Side-chain changes in a minibinder against a DUF2508 domain-containing protein

Our target is a DUF2508 domain-containing protein, with this sequence: MLGFLFNERECRELDYVLRKELDEMLFDLNDKRIDADIKTAIESRYKVIFRMYARLASPKEISKYARNRMYH

We start from this 79-residue minibinder: QLLSEDEEELILEQLREFIRAVVEDLKDEGEPDAEKIRKIVFTYIDLQFDPEESPRNALLNEYFKEKASEAIEEILAEQ

Folding the sequences together gives this model.
């Protein structure tokens, strides 16, 4: 287990990077051209990135990514 | 094996905050219904505690879904 300390600006950058990853994975999950095995791997990654994001995001932002996952 | 009392209380508090946020989001779209709230909250629990990852996660998933159902009713009654 590794722990890191981030300042406020670094936390804003992490928020951006993690949101961007979640948005891209949601887009890919909606892409009918992507192979089923690849979608399964993306679904697994989404859970990991979601858990990381949930540790630093507001409940409103977390709700967005739980809700958007539900419809895909 | 499972959670300490302190860990459980923290997760329950975060769960209630999350449920309130879901209710607030859905108010912007009209009157929120309990079934739609439940689906979103259960998806959150599935993402946090995926039952396919371990037997421990399966137990926690079931436990927190029961607690979430109770909390959803309580929070909606406050509205």

All the structures and binding effects we discuss come from computation, and none has been measured.

Our first step changes Phe49 to Tyr, in a binder loop where the phenylalanine has no steady contact with the target. Basically, this pushes predicted binding upward. The tyrosine finds no lasting partner either, so the contacts don't explain the gain. We carry Tyr49 forward.

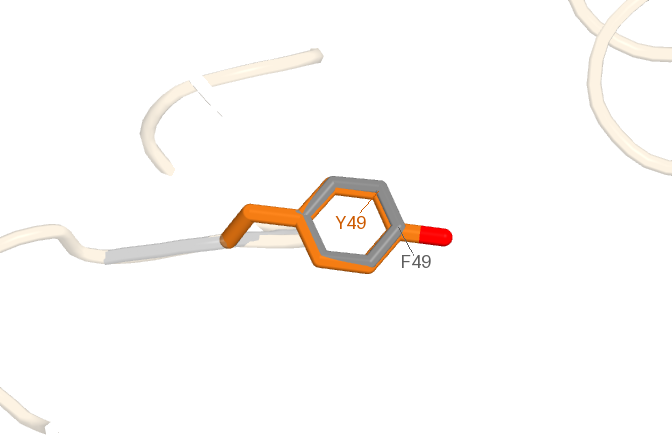
Phe49 to Tyr, with the old side chain gray and the new one orange; target residues, blue in close-ups, are too distant to appear here. Dashes in these pictures mark polar contacts in a single prediction; the discussion ignores those that don't recur across predictions.

Next we change Lys39 to Val in the binder's second helix, where the lysine rests against the target's Met70. Modelled binding deteriorates. Valine still touches Met70, so the cost may lie in its branched shape, which suits a helix poorly. Lys39 stays.

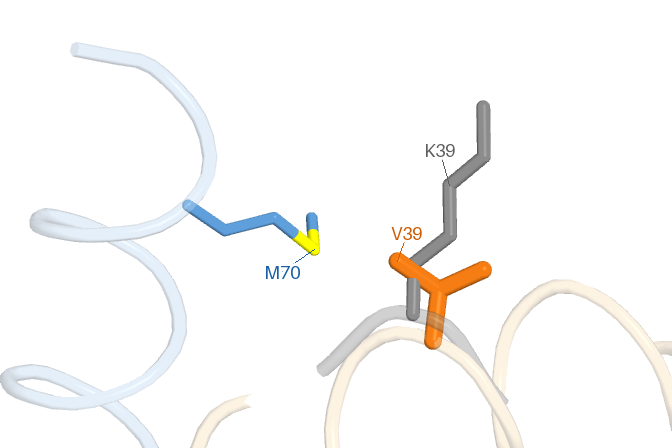
Lys39 to Val, beside the target's Met70.

In the binder's first helix, we change Asp25 to His. The aspartate forms a salt bridge with the target's Lys60 and a hydrogen bond with its Ser63. The predicted effect is that binding gets much weaker. Histidine trades both for a hydrogen bond to the target's Arg67, probably a poor substitute for pairing opposite charges. We keep Asp25.

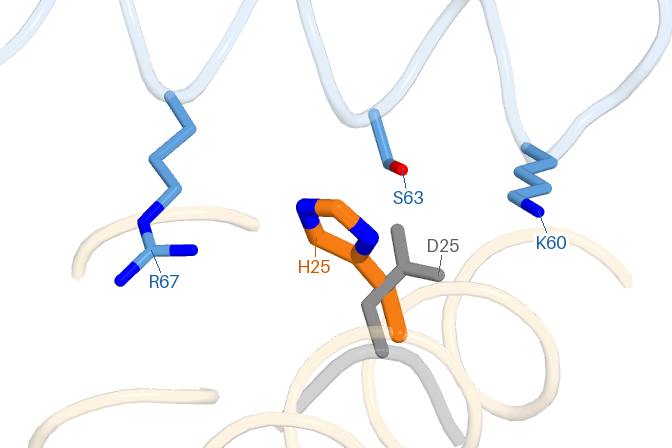
Asp25 to His, with the target's Lys60, Ser63 and Arg67.

Now take Ile40 to Lys, in the second helix, where the isoleucine lies against the target's Arg67 and Met70. This binder is expected to bind far worse. It cannot be placed on the target with confidence, so we have no new contacts to read. Plausibly, a positive charge is unwelcome so near Arg67. Ile40 stays.

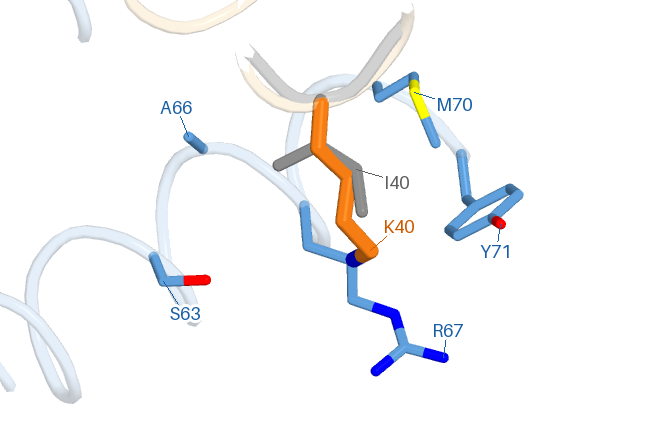
Ile40 to Lys, laid onto the earlier design's pose, with the target's Ser63, Ala66, Arg67, Met70 and Tyr71.

At the same spot against the target's Arg67 and Met70, we change Ile40 to Ser. Compared with the best design so far, predicted binding is much weaker. Serine only grazes the target's Ala66, Arg67 and Met70, and seems too small and polar to replace isoleucine. The binder's Lys36 no longer sits near the like-charged Arg67, but any relief appears insufficient. We keep isoleucine.

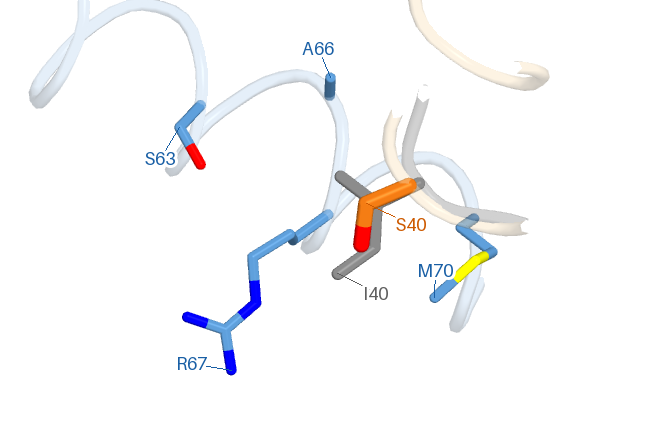
Ile40 to Ser, with the target's Ser63, Ala66, Arg67 and Met70.

Further along the second helix, Gln48 to Met replaces a residue that touches the target's Phe50. The predicted outcome is a gain of affinity. Methionine holds on to Phe50 and also reaches the target's Arg51 and Ala54. Its flexible, nonpolar chain probably fits the ring, the arginine's carbon stem and the alanine's methyl better than an amide does. Met48 goes forward with Tyr49.

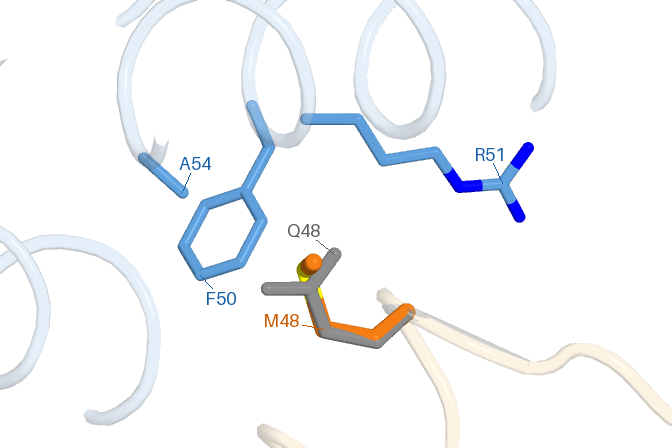
Gln48 to Met, with the target's Phe50, Arg51 and Ala54.

The next step is Asp46 to Asn, at a second-helix position with no stable target contact. In essence, this moves computed binding nowhere. Asparagine also stays out of the interface, suggesting that this charge matters little. We retain Asp46.

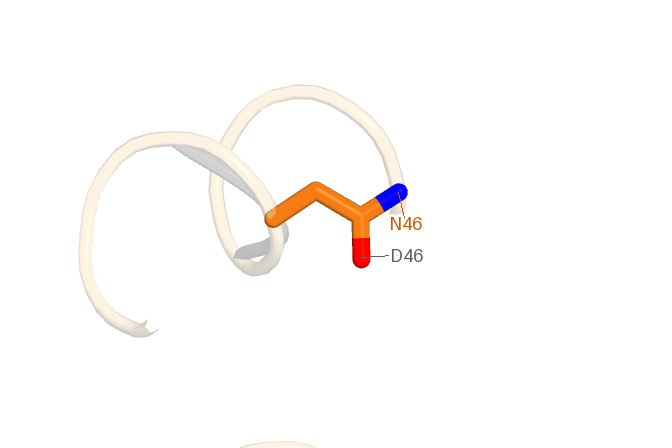
Asp46 to Asn, with no target residue near enough to draw.

Then comes Lys36 to Asp, in the same helix, where the lysine holds its positive charge close to the target's positive Arg67. Predicted binding remains comparable. The like-charge pairing disappears, but aspartate gains no steady partner, so perhaps the repulsion is mild to begin with. Lys36 stays.

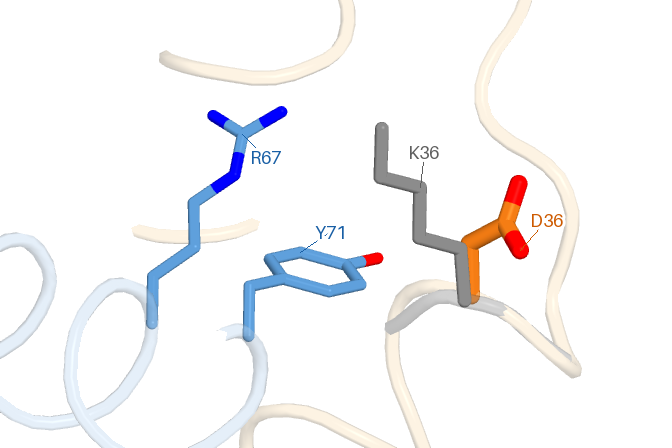
Lys36 to Asp, with the target's Arg67 and Tyr71.

Back in the first helix, we change Asp25 to Tyr, replacing the salt-bridge partner of the target's Lys60. The expected effect is that binding gets far weaker. Tyrosine lies against the target's Ser63, Lys64 and Arg67. Elsewhere, the binder's Glu17 and Lys39 settle against the target's Pro59 and Met70 respectively, its Leu47 swaps the target's Ala66 for Lys47, and its Lys36 parts from Arg67. Apparently none of this repays the lost salt bridge, and we keep Asp25.

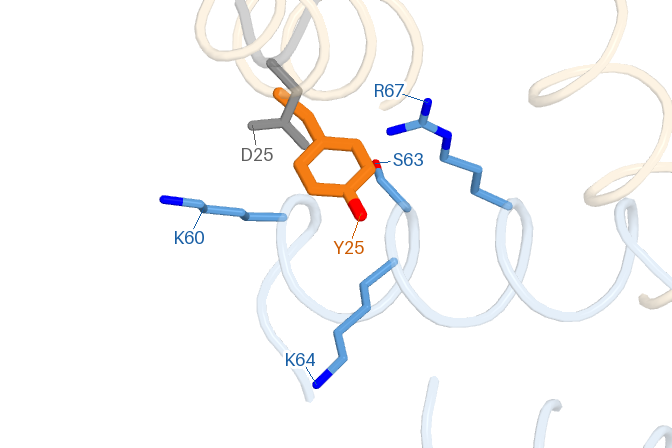
Asp25 to Tyr, with the target's Lys60, Ser63, Lys64 and Arg67.

Now consider Lys39 to Gln. In the best design so far, this lysine just brushes the target's Met70. The binder is predicted to bind about as well as before. Glutamine makes the same light contact, which suggests that a long, flexible chain serves here with or without a charge. We stay with lysine.

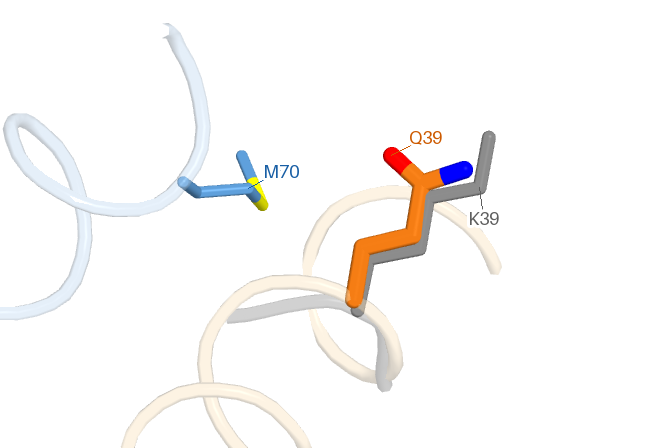
Lys39 to Gln, beside the target's Met70.

We turn to Val22 to Thr in the first helix, where valine only skims the target's Ser63. Against the best design so far, modelled binding is stronger. Threonine has nearly the same shape, but a hydroxyl replaces a methyl and forms a hydrogen bond with Ser63. Giving that serine a polar partner is the likely benefit. Thr22 joins the changes we carry forward.

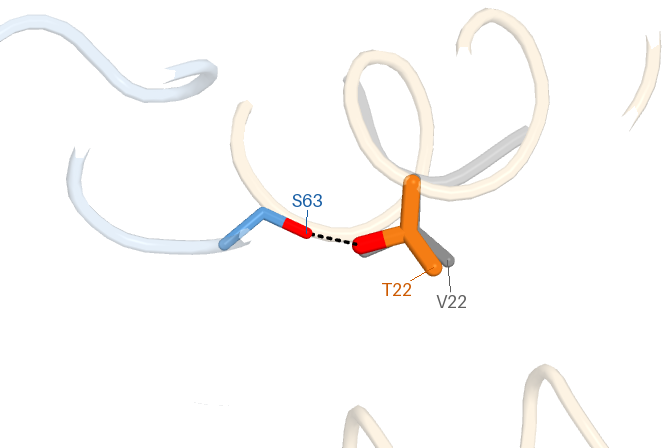
Val22 to Thr, beside the target's Ser63.

Earlier in that helix, we change Glu17 to Val, where the glutamate leans on the target's Pro59. The prediction is a loss of affinity. Valine still meets Pro59, but the binder's Phe18 loses the target's Ala66, and its Asp25 now touches the target's Lys60 without a salt bridge. Branching next to the backbone may disturb how this helix sits. Glu17 stays.

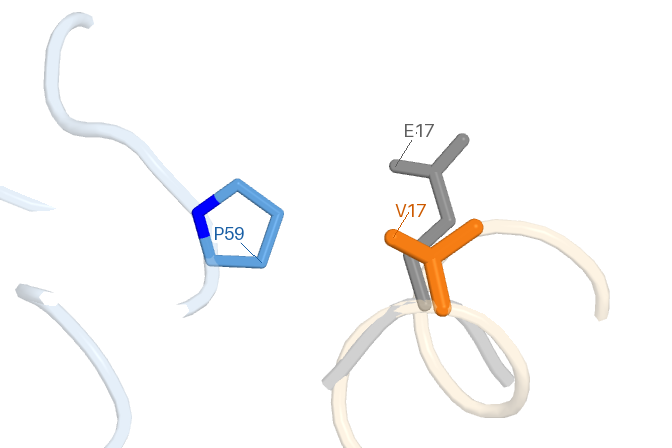
Glu17 to Val, beside the target's Pro59.

Our next step is Ile40 to Trp, again replacing the side chain nestled against the target's Arg67 and Met70. Put simply, this pushes predicted binding sharply downward. Tryptophan contacts the target's Ser63, Ala66 and Arg67 and hydrogen-bonds to the Ser63 backbone, while the binder's Lys36 leaves Arg67. But the Met70 contact is gone, so a snug fit seems to matter more than bulk. We keep Ile40.

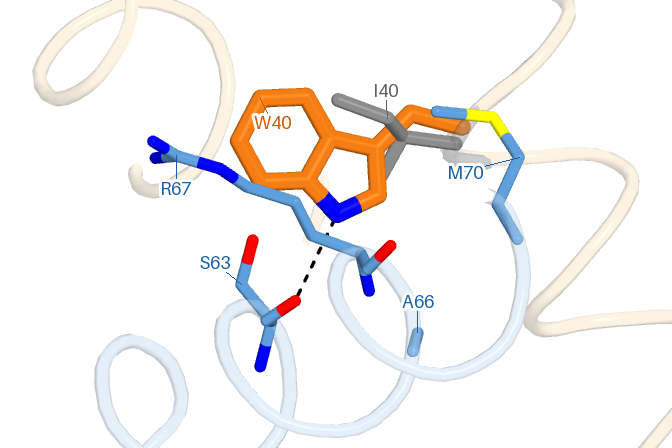
Ile40 to Trp, with the target's Ser63, Ala66, Arg67 and Met70.

With Glu17 to Ala, we revisit the binder residue resting on the target's Pro59. Computed binding remains about level. Alanine preserves that contact, so neither charge nor length seems necessary. It also favors helices, which may be why it fares differently from valine. We leave Glu17 in place.

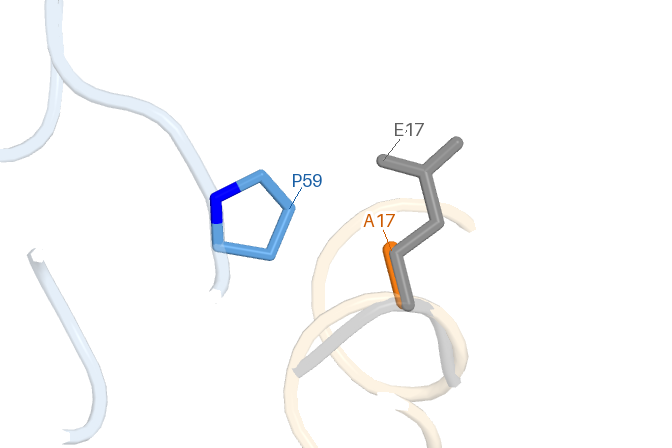
Glu17 to Ala, beside the target's Pro59.

We now repeat Asp25 to Tyr with Thr22 in the binder, the aspartate still paired with the target's Lys60. The modelled effect is that binding gets weaker. Tyrosine touches the target's Lys60, Lys64 and Arg67, while the binder's Phe18 and Leu47 both lose the target's Ala66. Again, a neutral ring seems unable to replace a negative charge on this positive patch. Asp25 stays.

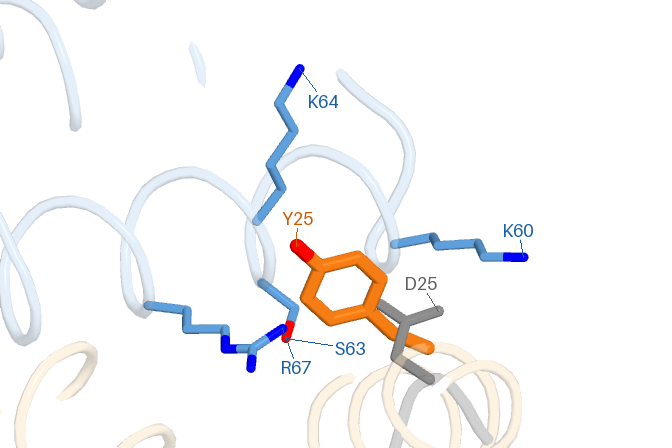
Asp25 to Tyr, shown with the target's Lys60, Ser63, Lys64 and Arg67.

Next is Lys36 to Ser, at the binder's positive charge beside the target's Arg67. This binder is expected to bind much as before. Serine, like aspartate, makes no lasting target contact, supporting the idea that this position contributes little either way. We retain Lys36.

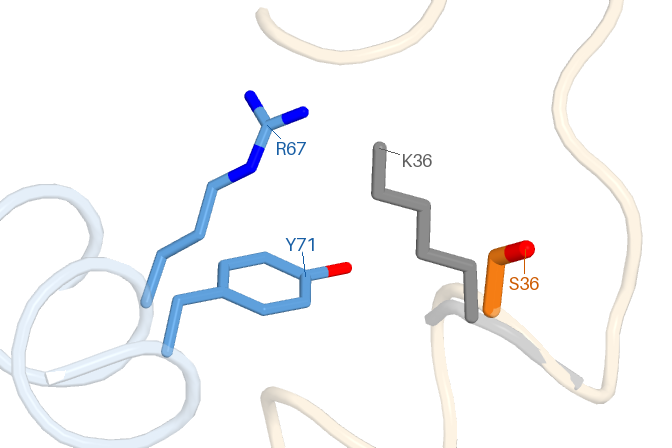
Lys36 to Ser, with the target's Arg67 and Tyr71.

Then we change Met48 to Tyr, where methionine spans the target's Phe50, Arg51 and Ala54. Next to the best design so far, predicted binding is far weaker. Tyrosine keeps only Arg51, probably because its rigid ring cannot follow the surface as methionine does. Met48 stays.

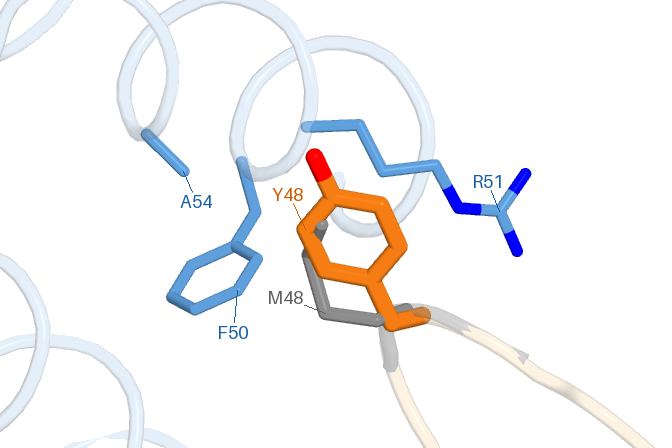
Met48 to Tyr, with the target's Phe50, Arg51 and Ala54.

One position back, we change Leu47 to Glu. The leucine sits among the target's Tyr46, Lys47, Phe50, Ala66 and Arg69, and its backbone hydrogen-bonds to the target's Arg51. The predicted outcome is a large loss of affinity. Glutamate keeps Tyr46, Phe50 and the backbone bond, and forms a salt bridge with Arg69, which the binder's Thr43 now also touches. But it loses Lys47 and Ala66, and burying a charge beside aromatic rings probably costs more than the bridge returns. We keep Leu47.

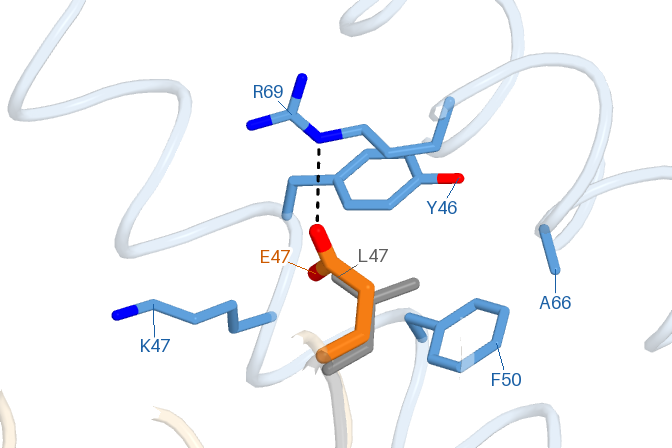
Leu47 to Glu, with the target's Tyr46, Lys47, Phe50, Ala66 and Arg69.

The best design overall therefore carries Phe49 to Tyr, Gln48 to Met and Val22 to Thr. It is predicted to bind far better than the starting design, and its interface is modelled with confidence.

Here is its sequence: QLLSEDEEELILEQLREFIRATVEDLKDEGEPDAEKIRKIVFTYIDLMYDPEESPRNALLNEYFKEKASEAIEEILAEQ

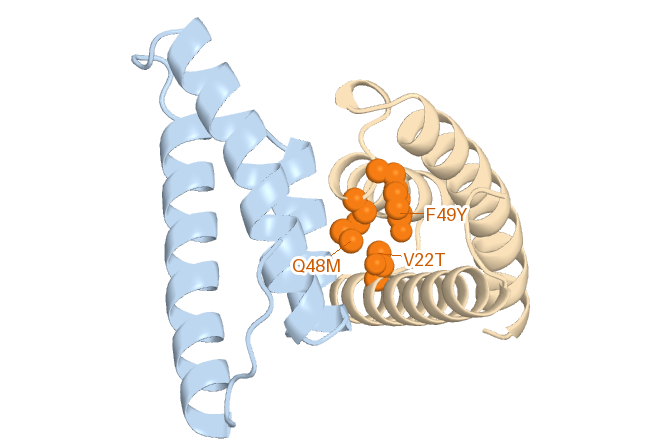
The final complex, with the target pale blue, the binder pale orange and the side chains that differ from the start as orange spheres.

So what does this target want? On the binder's second helix, the predictions favor medium-sized nonpolar side chains: Ile40 against the target's Arg67 and Met70, Leu47 beside its Tyr46 and Phe50, and Met48 across its Phe50, Arg51 and Ala54. On the first helix, they favor matched polar partners, with a negative Asp25 for the target's Lys60 and the Thr22 hydroxyl for its Ser63. They also prefer Tyr49 in the binder's loop, for no evident reason.

Around these, the binder's Phe18, Ala21, Thr43 and Tyr44 add packing, and its Glu29, Asp50 and Glu53 pair with positive target residues, though no step tests them. Binder positions 17, 36 and 39 look more forgiving, since each can give up its charge at little predicted cost.

The predictions argue against valine at binder positions 17 and 39, histidine or tyrosine at 25, lysine, serine or tryptophan at 40, glutamate at 47 and tyrosine at 48. They favor adding a contact where the nonpolar fit and the salt bridge to the target's Lys60 both survive.